Target, a cyclic nucleotide-binding domain-containing protein from Chloroflexota: MSNQVRVFESSTDGENIAAGHVIFSQGDHGDKMYAVQSGEVDILFNGKVVETVGEGGIFGEMAIIDEAPRSAGAVARTDCKIVPVDQKRFLYMVQNTPFFAISVMRVISQRVRKLDRLSYESEQK

Starting antibody Fv, numbered sequentially along each chain: VH: QVQLVQSGAEVKKPGASVKVSCKASGYTFTKYAMHWVRQAPGQGLEWIGKIGTKDDDTHFNQKFEDRATLTVDRSTSTVYMELSSLRSEDTAVYYCAKLYYYEGSYWGQGTTVTVSS VL: DIQMTQSPSSLSASVGDRVTITCRTSGNIKNNLAWYQQKPGKAPKLLIYNAKTLADAVPSRFSGSGSGTDYTLTISSLQPEDFATYYCQHYYNYPFTFGGGTKVEIK

In silico complex, binder last:
Amino acid sequence: MSNQVRVFESSTDGENIAAGHVIFSQGDHGDKMYAVQSGEVDILFNGKVVETVGEGGIFGEMAIIDEAPRSAGAVARTDCKIVPVDQKRFLYMVQNTPFFAISVMRVISQRVRKLDRLSYESEQK
Amino acid sequence: QVQLVQSGAEVKKPGASVKVSCKASGYTFTKYAMHWVRQAPGQGLEWIGKIGTKDDDTHFNQKFEDRATLTVDRSTSTVYMELSSLRSEDTAVYYCAKLYYYEGSYWGQGTTVTVSS
Amino acid sequence: DIQMTQSPSSLSASVGDRVTITCRTSGNIKNNLAWYQQKPGKAPKLLIYNAKTLADAVPSRFSGSGSGTDYTLTISSLQPEDFATYYCQHYYNYPFTFGGGTKVEIK
């Protein structure tokens, strides 16, 4: 299964993040996405964990794409190593490793399909 | 509602060990690490260490690394802190704490440990 | 290990005063900073996390600012219930460390 963004596996600029670290809060302005090199990150919406992102995953990508305030919070569930990616680095990666863009789009597509399924299930109740 | 309930006060002699318990309720226990913090009389807060409640992963303040042991009983949602080779300067209130700031930080009521000859 | 230097160690102020407490770190903690209030005989209470985010149910007269290695807690209009000791704490990496505390006394 290739839902991972693997270009950051060997990155040397990963940041060590302690469990409990609040990476960003819902409603914050932000200009970076992150890739998880190791550990797990919880994504929170209105105080509820809606996703846990593990090694090879990304989060916060909408800050690159639509420049809106953070739609969710992100908190380290375990000790993590994460790679920050601003828009300039994102564009550099697309230019030099075009498959990176496909990998990011696959992650977003999976999240959209999950949300559609959850919305349908909520309406059936 | 999150609750952290600690074991009762202890009086120990120098050289002994103490084991303090912290029972958690009101949240998914294995989702968050448990931290231990102490406060000597009239002094500031001092972080002792943490244990991951799912994977038993520990980190310690170097000051305590060779004397402190943290363990987890997942069946009872309880964390234990054992401090060995006690000295009079280990006299303090010992707290367990859930430090997951977005959903709030929660602290136990504190356990007074007194070390005297 | 990141060291936290908190100042002042104590201060006296009147109700209504603006109070400022500072926390300086020995390394960049990238806003991974909490402020706690502690009253005698009680466990610490979280006021601010992520340097600037107000914790739930904390009065808006409390605010946090700063970045990098320099952080500030401000009480815009001191109230009688704000008599307490205040601590900064970083959670950027292990080990976590606390500042030495600031005792705020109401005149």

All structures and binding effects described here were predicted by computation, and none was measured in the laboratory.

## Light N50I

The light N50I mutant was a far poorer predicted binder than the starting design and was set aside. Light Asn50, in CDR-L2, had rested against target Val22. Isoleucine might seem a natural partner for valine, but the mutant could not be placed reliably on the target. Its branched shape or its lack of a polar group may have been responsible.

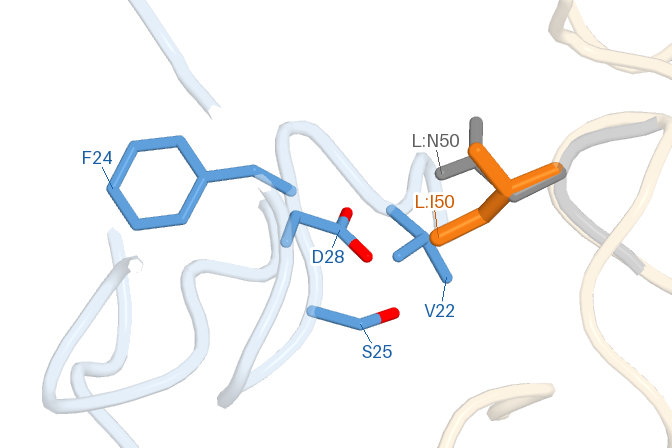
Light N50I, overlaid on the earlier pose near target Val22 and Ser25, with the old side chain in gray, the new one in orange and target residues in blue. Throughout, dashed lines are the polar contacts of just the one model drawn; the text follows the consensus of the predictions, so the two can differ.

## Heavy Y100F

Heavy Y100F was predicted to bind better than the start and became the best design so far. In CDR-H3, Tyr100 had hydrogen-bonded to target Asp42 and lain against Val75, whereas Phe100 packed against target Ala19, Gly20, Ala76 and Arg77. Heavy Glu103 also gained a salt bridge with target Arg77, and light Asn32 a contact with target Val22. Removing the hydroxyl probably freed the ring to settle against these mostly small residues.

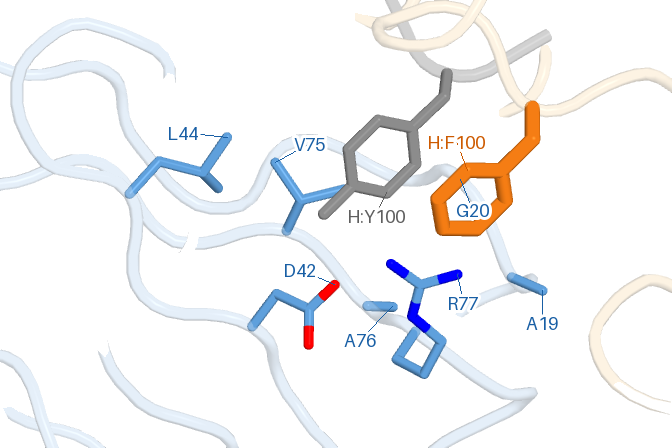
Heavy Y100F with target Ala19, Gly20, Asp42, Val75, Ala76 and Arg77.

## Light N32L

Light N32L, added to the heavy Y100F design, was expected to reduce affinity sharply and was not kept. Asn32, in CDR-L1, had touched target His21 and Val22, hydrogen-bonding to the former and to the backbone of the latter. Leucine is similar in size, but its side chain can make neither bond, which may explain why no dependable complex emerged.

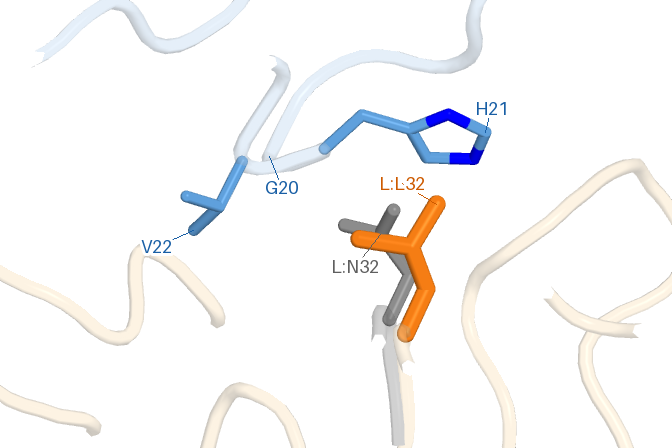
Light N32L beside target Gly20, His21 and Val22.

## Light N32Q

The light N32Q mutant was also predicted to bind much worse than the best design so far, and it was discarded. Glutamine retains the amide that Asn32 presented to target His21 and Val22, but carries it one carbon farther out. The binding mode became uncertain, suggesting that polarity was not enough and that length mattered too.

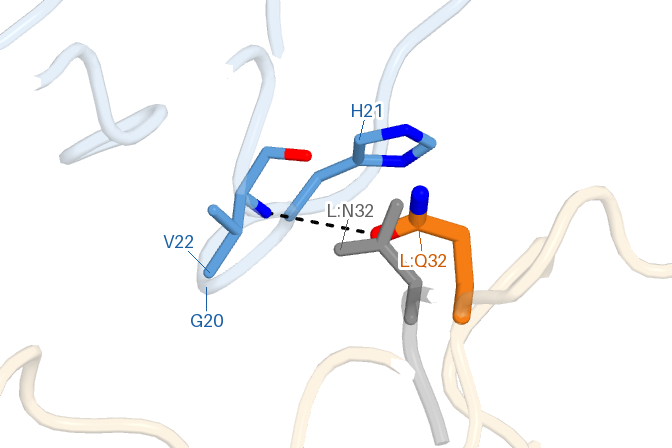
Light N32Q with target Gly20, His21 and Val22.

## Light N32S

Light N32S was predicted to be helpful and was carried forward with heavy Y100F. Serine kept a hydrogen bond to target His21 but gave up the other contacts of Asn32. Light Tyr92 gained packing against target Ile17, while hydrogen bonds from its backbone to target His21 and from light Asn50 to target Ser25 disappeared. A smaller polar residue may have let the neighboring loops fit better, outweighing these losses.

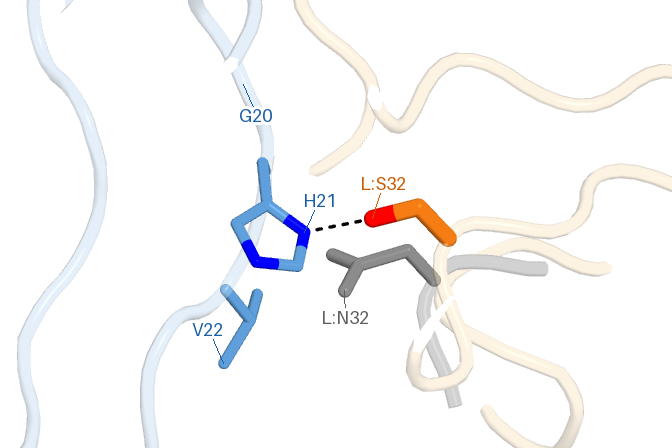
Light N32S next to target Gly20, His21 and Val22.

## Light Y92R

Light Y92R was expected to hurt binding relative to this double mutant and was not adopted. In CDR-L3, Tyr92 had hydrogen-bonded to target Glu15 and packed against Glu15, Ile17 and His21. Arginine formed a salt bridge with Glu15 and a hydrogen bond to the target Asn16 backbone, and it preserved both the His21 contact and a backbone-to-backbone bond with target Ala18. However, packing on Glu15 and Ile17 was lost, and heavy Glu103 came near the like-charged target Asp42. The new polar bonds apparently did not compensate for the missing ring.

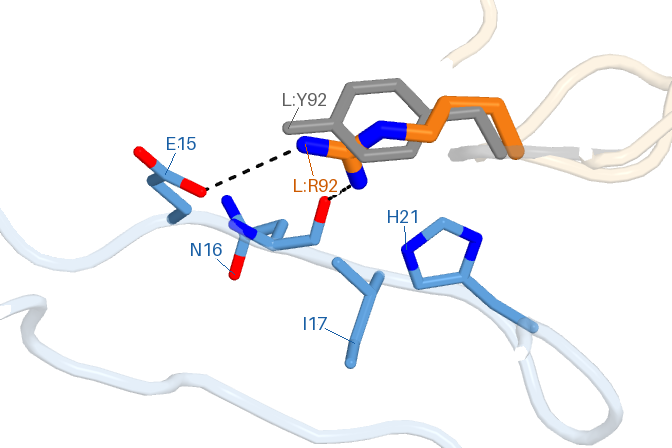
Light Y92R with target Glu15, Asn16, Ile17 and His21.

## Light N93D

The light N93D mutation was predicted to be very harmful and was dropped. Asn93, in CDR-L3, had only grazed target Asn16 and Ala18, so its contacts do not explain why the mutant lacked a credible pose. One possibility is that the added negative charge was unwelcome on a surface that includes target Glu15 and Asp79.

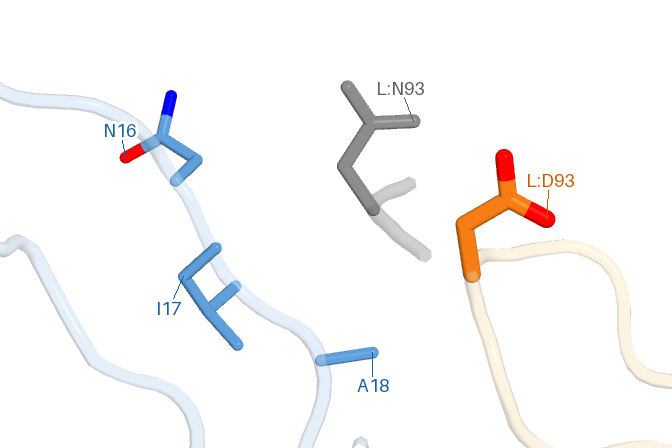
Light N93D near target Asn16, Ile17 and Ala18.

## Light K30T

Light K30T gave a poorer predicted binder, leaving the best design so far unchanged. Lys30, in CDR-L1, had formed a salt bridge with target Glu15. The short, neutral threonine merely brushed target His21 and Val22. Light Ser32 gained packing against His21, but this seemed too little to replace the charge pair.

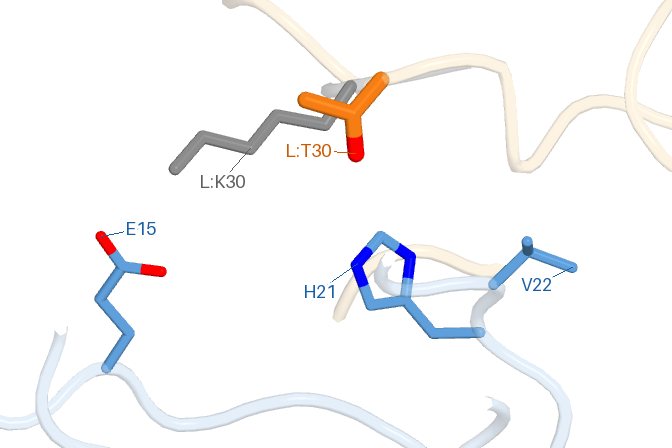
Light K30T with target Glu15, His21 and Val22.

## Heavy Y102M

Heavy Y102M was expected to enhance affinity, and it joined heavy Y100F and light N32S in the best design so far. Tyr102, in CDR-H3, had packed against target Leu44 and Val75 and hydrogen-bonded to Arg77. Methionine retained only the Val75 contact, so the contacts alone do not account for the improvement. A flexible, nonpolar side chain may sit more easily on this strand surface than a rigid ring.

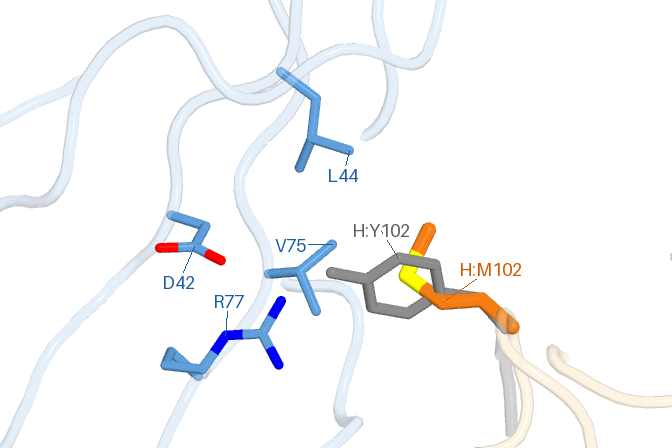
Heavy Y102M beside target Asp42, Leu44, Val75 and Arg77.

## Heavy F100L

Compared with this triple mutant, heavy F100L was predicted to bind far worse and was rejected. Phe100 had covered target Ala19, Gly20, Ala76 and Arg77, whereas leucine yielded no well-defined complex. Both tyrosine and phenylalanine had supported a pose, so the position probably needed a flat aromatic ring as well as nonpolar character.

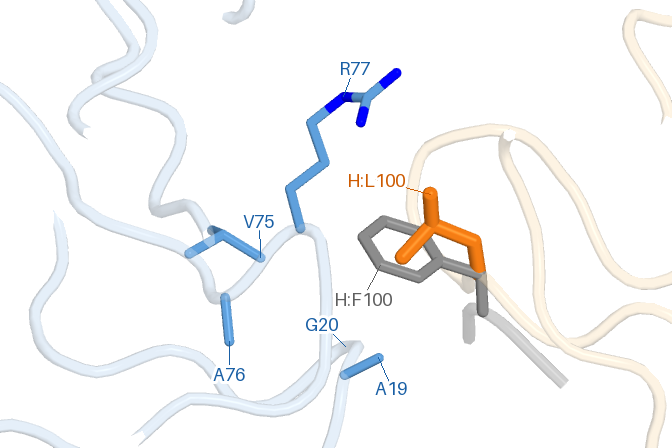
Heavy F100L with target Ala19, Gly20, Ala76 and Arg77.

## Heavy K50N

Heavy K50N was expected to reduce affinity greatly and was not retained. Lys50, in CDR-H2, had formed a salt bridge with target Asp79, and with asparagine the antibody could not be positioned with confidence. Heavy Asp57 also lay close to Asp79, so removing the lysine may have both broken an attraction and left a repulsion unbalanced.

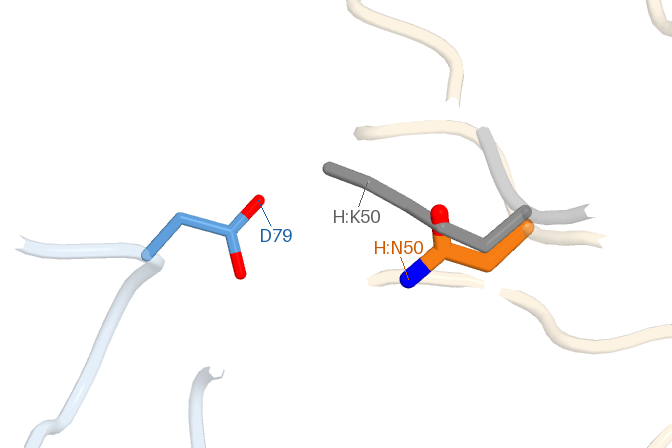
Heavy K50N opposite target Asp79.

## Light K30L

The light K30L mutant was predicted to bind worse than the best design so far and was set aside. Leucine packed against target His21 in place of the lysine's salt bridge with target Glu15, and light Tyr92 lost its packing on Glu15 as well. Together with the threonine result, this suggested that a long, positively charged side chain was the useful feature here.

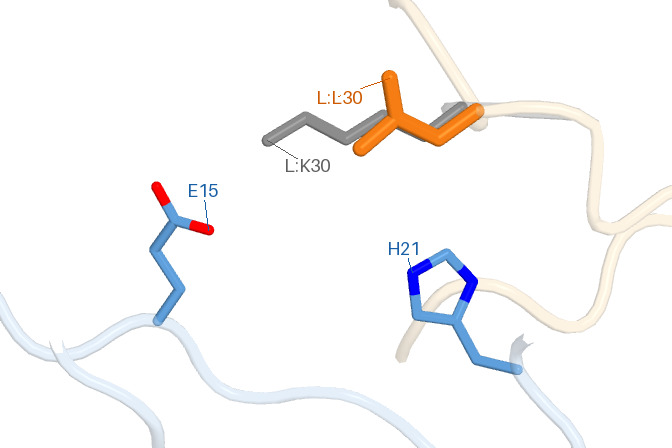
Light K30L with target Glu15 and His21.

## Light Y92Q

Light Y92Q was a much poorer predicted binder and went no further. Glutamine could in principle hydrogen-bond to target Glu15, as Tyr92 had, but it offers no broad face to lay across target Glu15, Ile17 and His21. No trustworthy pose was obtained. Arginine may have fared less badly because its charge and reach partly made up for the ring.

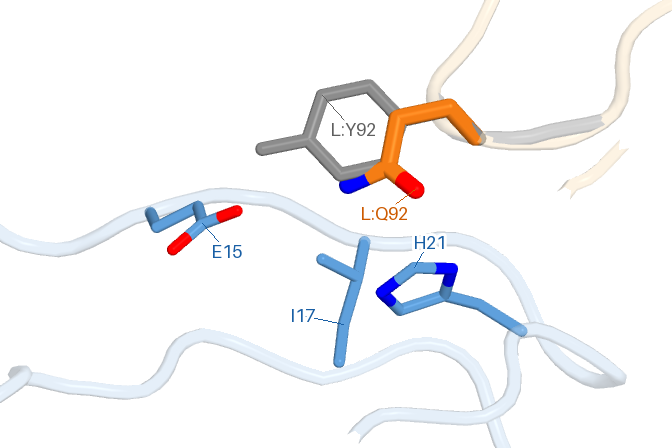
Light Y92Q, overlaid on the earlier pose, with target Glu15, Ile17 and His21.

## Light Y92N

Light Y92N was likewise predicted to be very harmful, so tyrosine stayed. Asparagine is shorter than glutamine and probably even less able to span target Glu15, Ile17 and His21, and its complex was also uncertain. All the replacements at this position pointed to the value of the aromatic side chain.

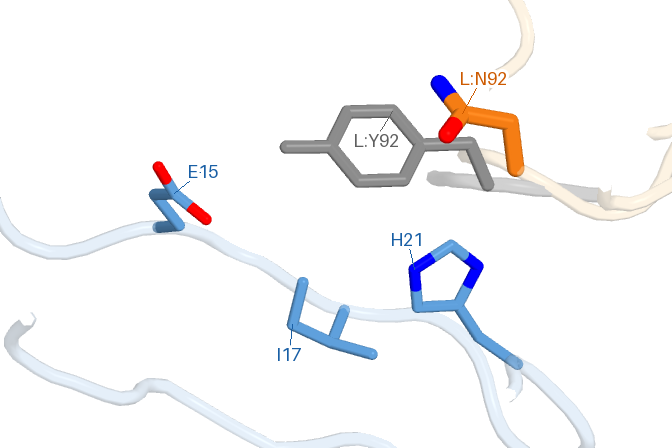
Light Y92N near target Glu15, Ile17 and His21.

## Light S32N

Restoring the original residue with light S32N was expected to hurt, and serine was kept. Asparagine maintained the hydrogen bond to target His21, added packing against it and bonded to the target Val22 backbone, while the light Tyr92 backbone regained its bond to His21. However, light Lys30 lost its salt bridge with target Glu15, and light Tyr92 lost its packing on target Glu15 and Ile17. The extra local contacts thus appeared to cost more valuable ones nearby.

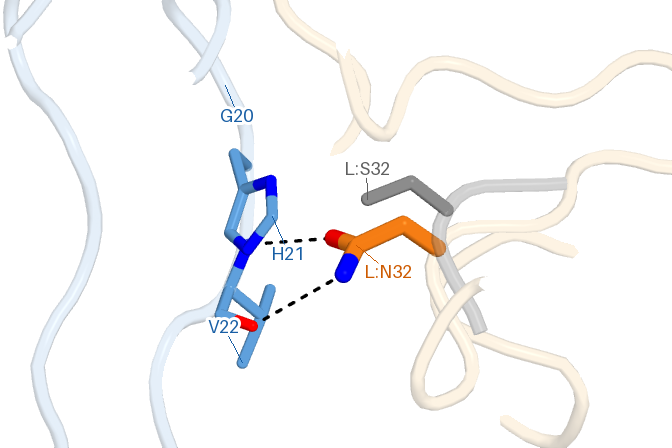
Light S32N with target Gly20, His21 and Val22.

## Light S32R

The light S32R mutant was predicted to bind far worse than the best design so far and was discarded. Ser32 had made a compact hydrogen bond to target His21, whereas arginine left the complex without a convincing arrangement. As with glutamine, the side chain was probably too long for the space, and it also introduced a charge.

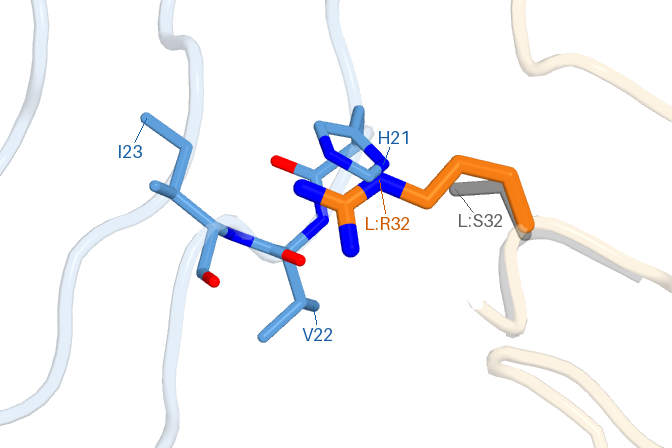
Light S32R, overlaid on the earlier pose, beside target His21, Val22 and Ile23.

## Light Y94F

Light Y94F was predicted to be harmless but no real improvement, so it was not carried forward. In CDR-L3, Tyr94 had packed against target Ala18 and Asp79 and hydrogen-bonded to Asp79. Phenylalanine kept the packing without the bond, which suggested that the hydroxyl contributed little.

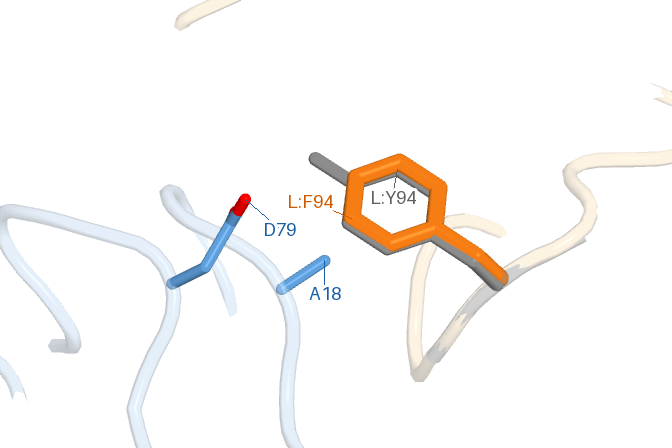
Light Y94F with target Ala18 and Asp79.

## Final design and target preferences

The best design overall combined heavy Y100F + Y102M with light N32S. It was a far better predicted binder than the start, and its interface was modeled with confidence.

Final sequence: VH: QVQLVQSGAEVKKPGASVKVSCKASGYTFTKYAMHWVRQAPGQGLEWIGKIGTKDDDTHFNQKFEDRATLTVDRSTSTVYMELSSLRSEDTAVYYCAKLFYMEGSYWGQGTTVTVSS VL: DIQMTQSPSSLSASVGDRVTITCRTSGNIKNSLAWYQQKPGKAPKLLIYNAKTLADAVPSRFSGSGSGTDYTLTISSLQPEDFATYYCQHYYNYPFTFGGGTKVEIK

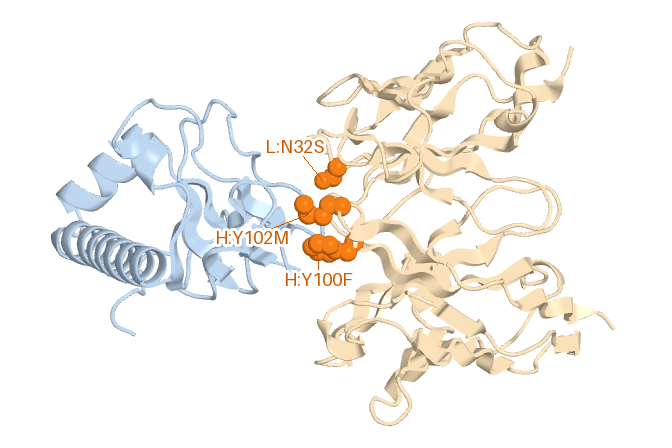
The whole final complex, with the target in pale blue, the binder in pale orange and the side chains that differ from the start as orange spheres.

The predictions favored aromatic rings along the target stretch from Glu15 to His21. Phenylalanine was best at heavy 100, over target Ala19, Gly20, Ala76 and Arg77, and tyrosine at light 92, over target Glu15, Ile17 and His21. Either ring served at light 94. Light Tyr91 and Phe96 also packed on this stretch but were not varied.

The target's acidic residues were best met by lysines, with heavy Lys50 facing Asp79 and light Lys30 facing Glu15. Target His21 was best matched by a small hydrogen-bonding serine at light 32, and target Val75 by methionine rather than tyrosine at heavy 102.

The predictions argued against neutralizing either lysine, removing the ring at heavy 100 or light 92, and placing a long or nonpolar side chain at light 32. They also favored keeping asparagine over isoleucine at light 50 and over aspartate at light 93.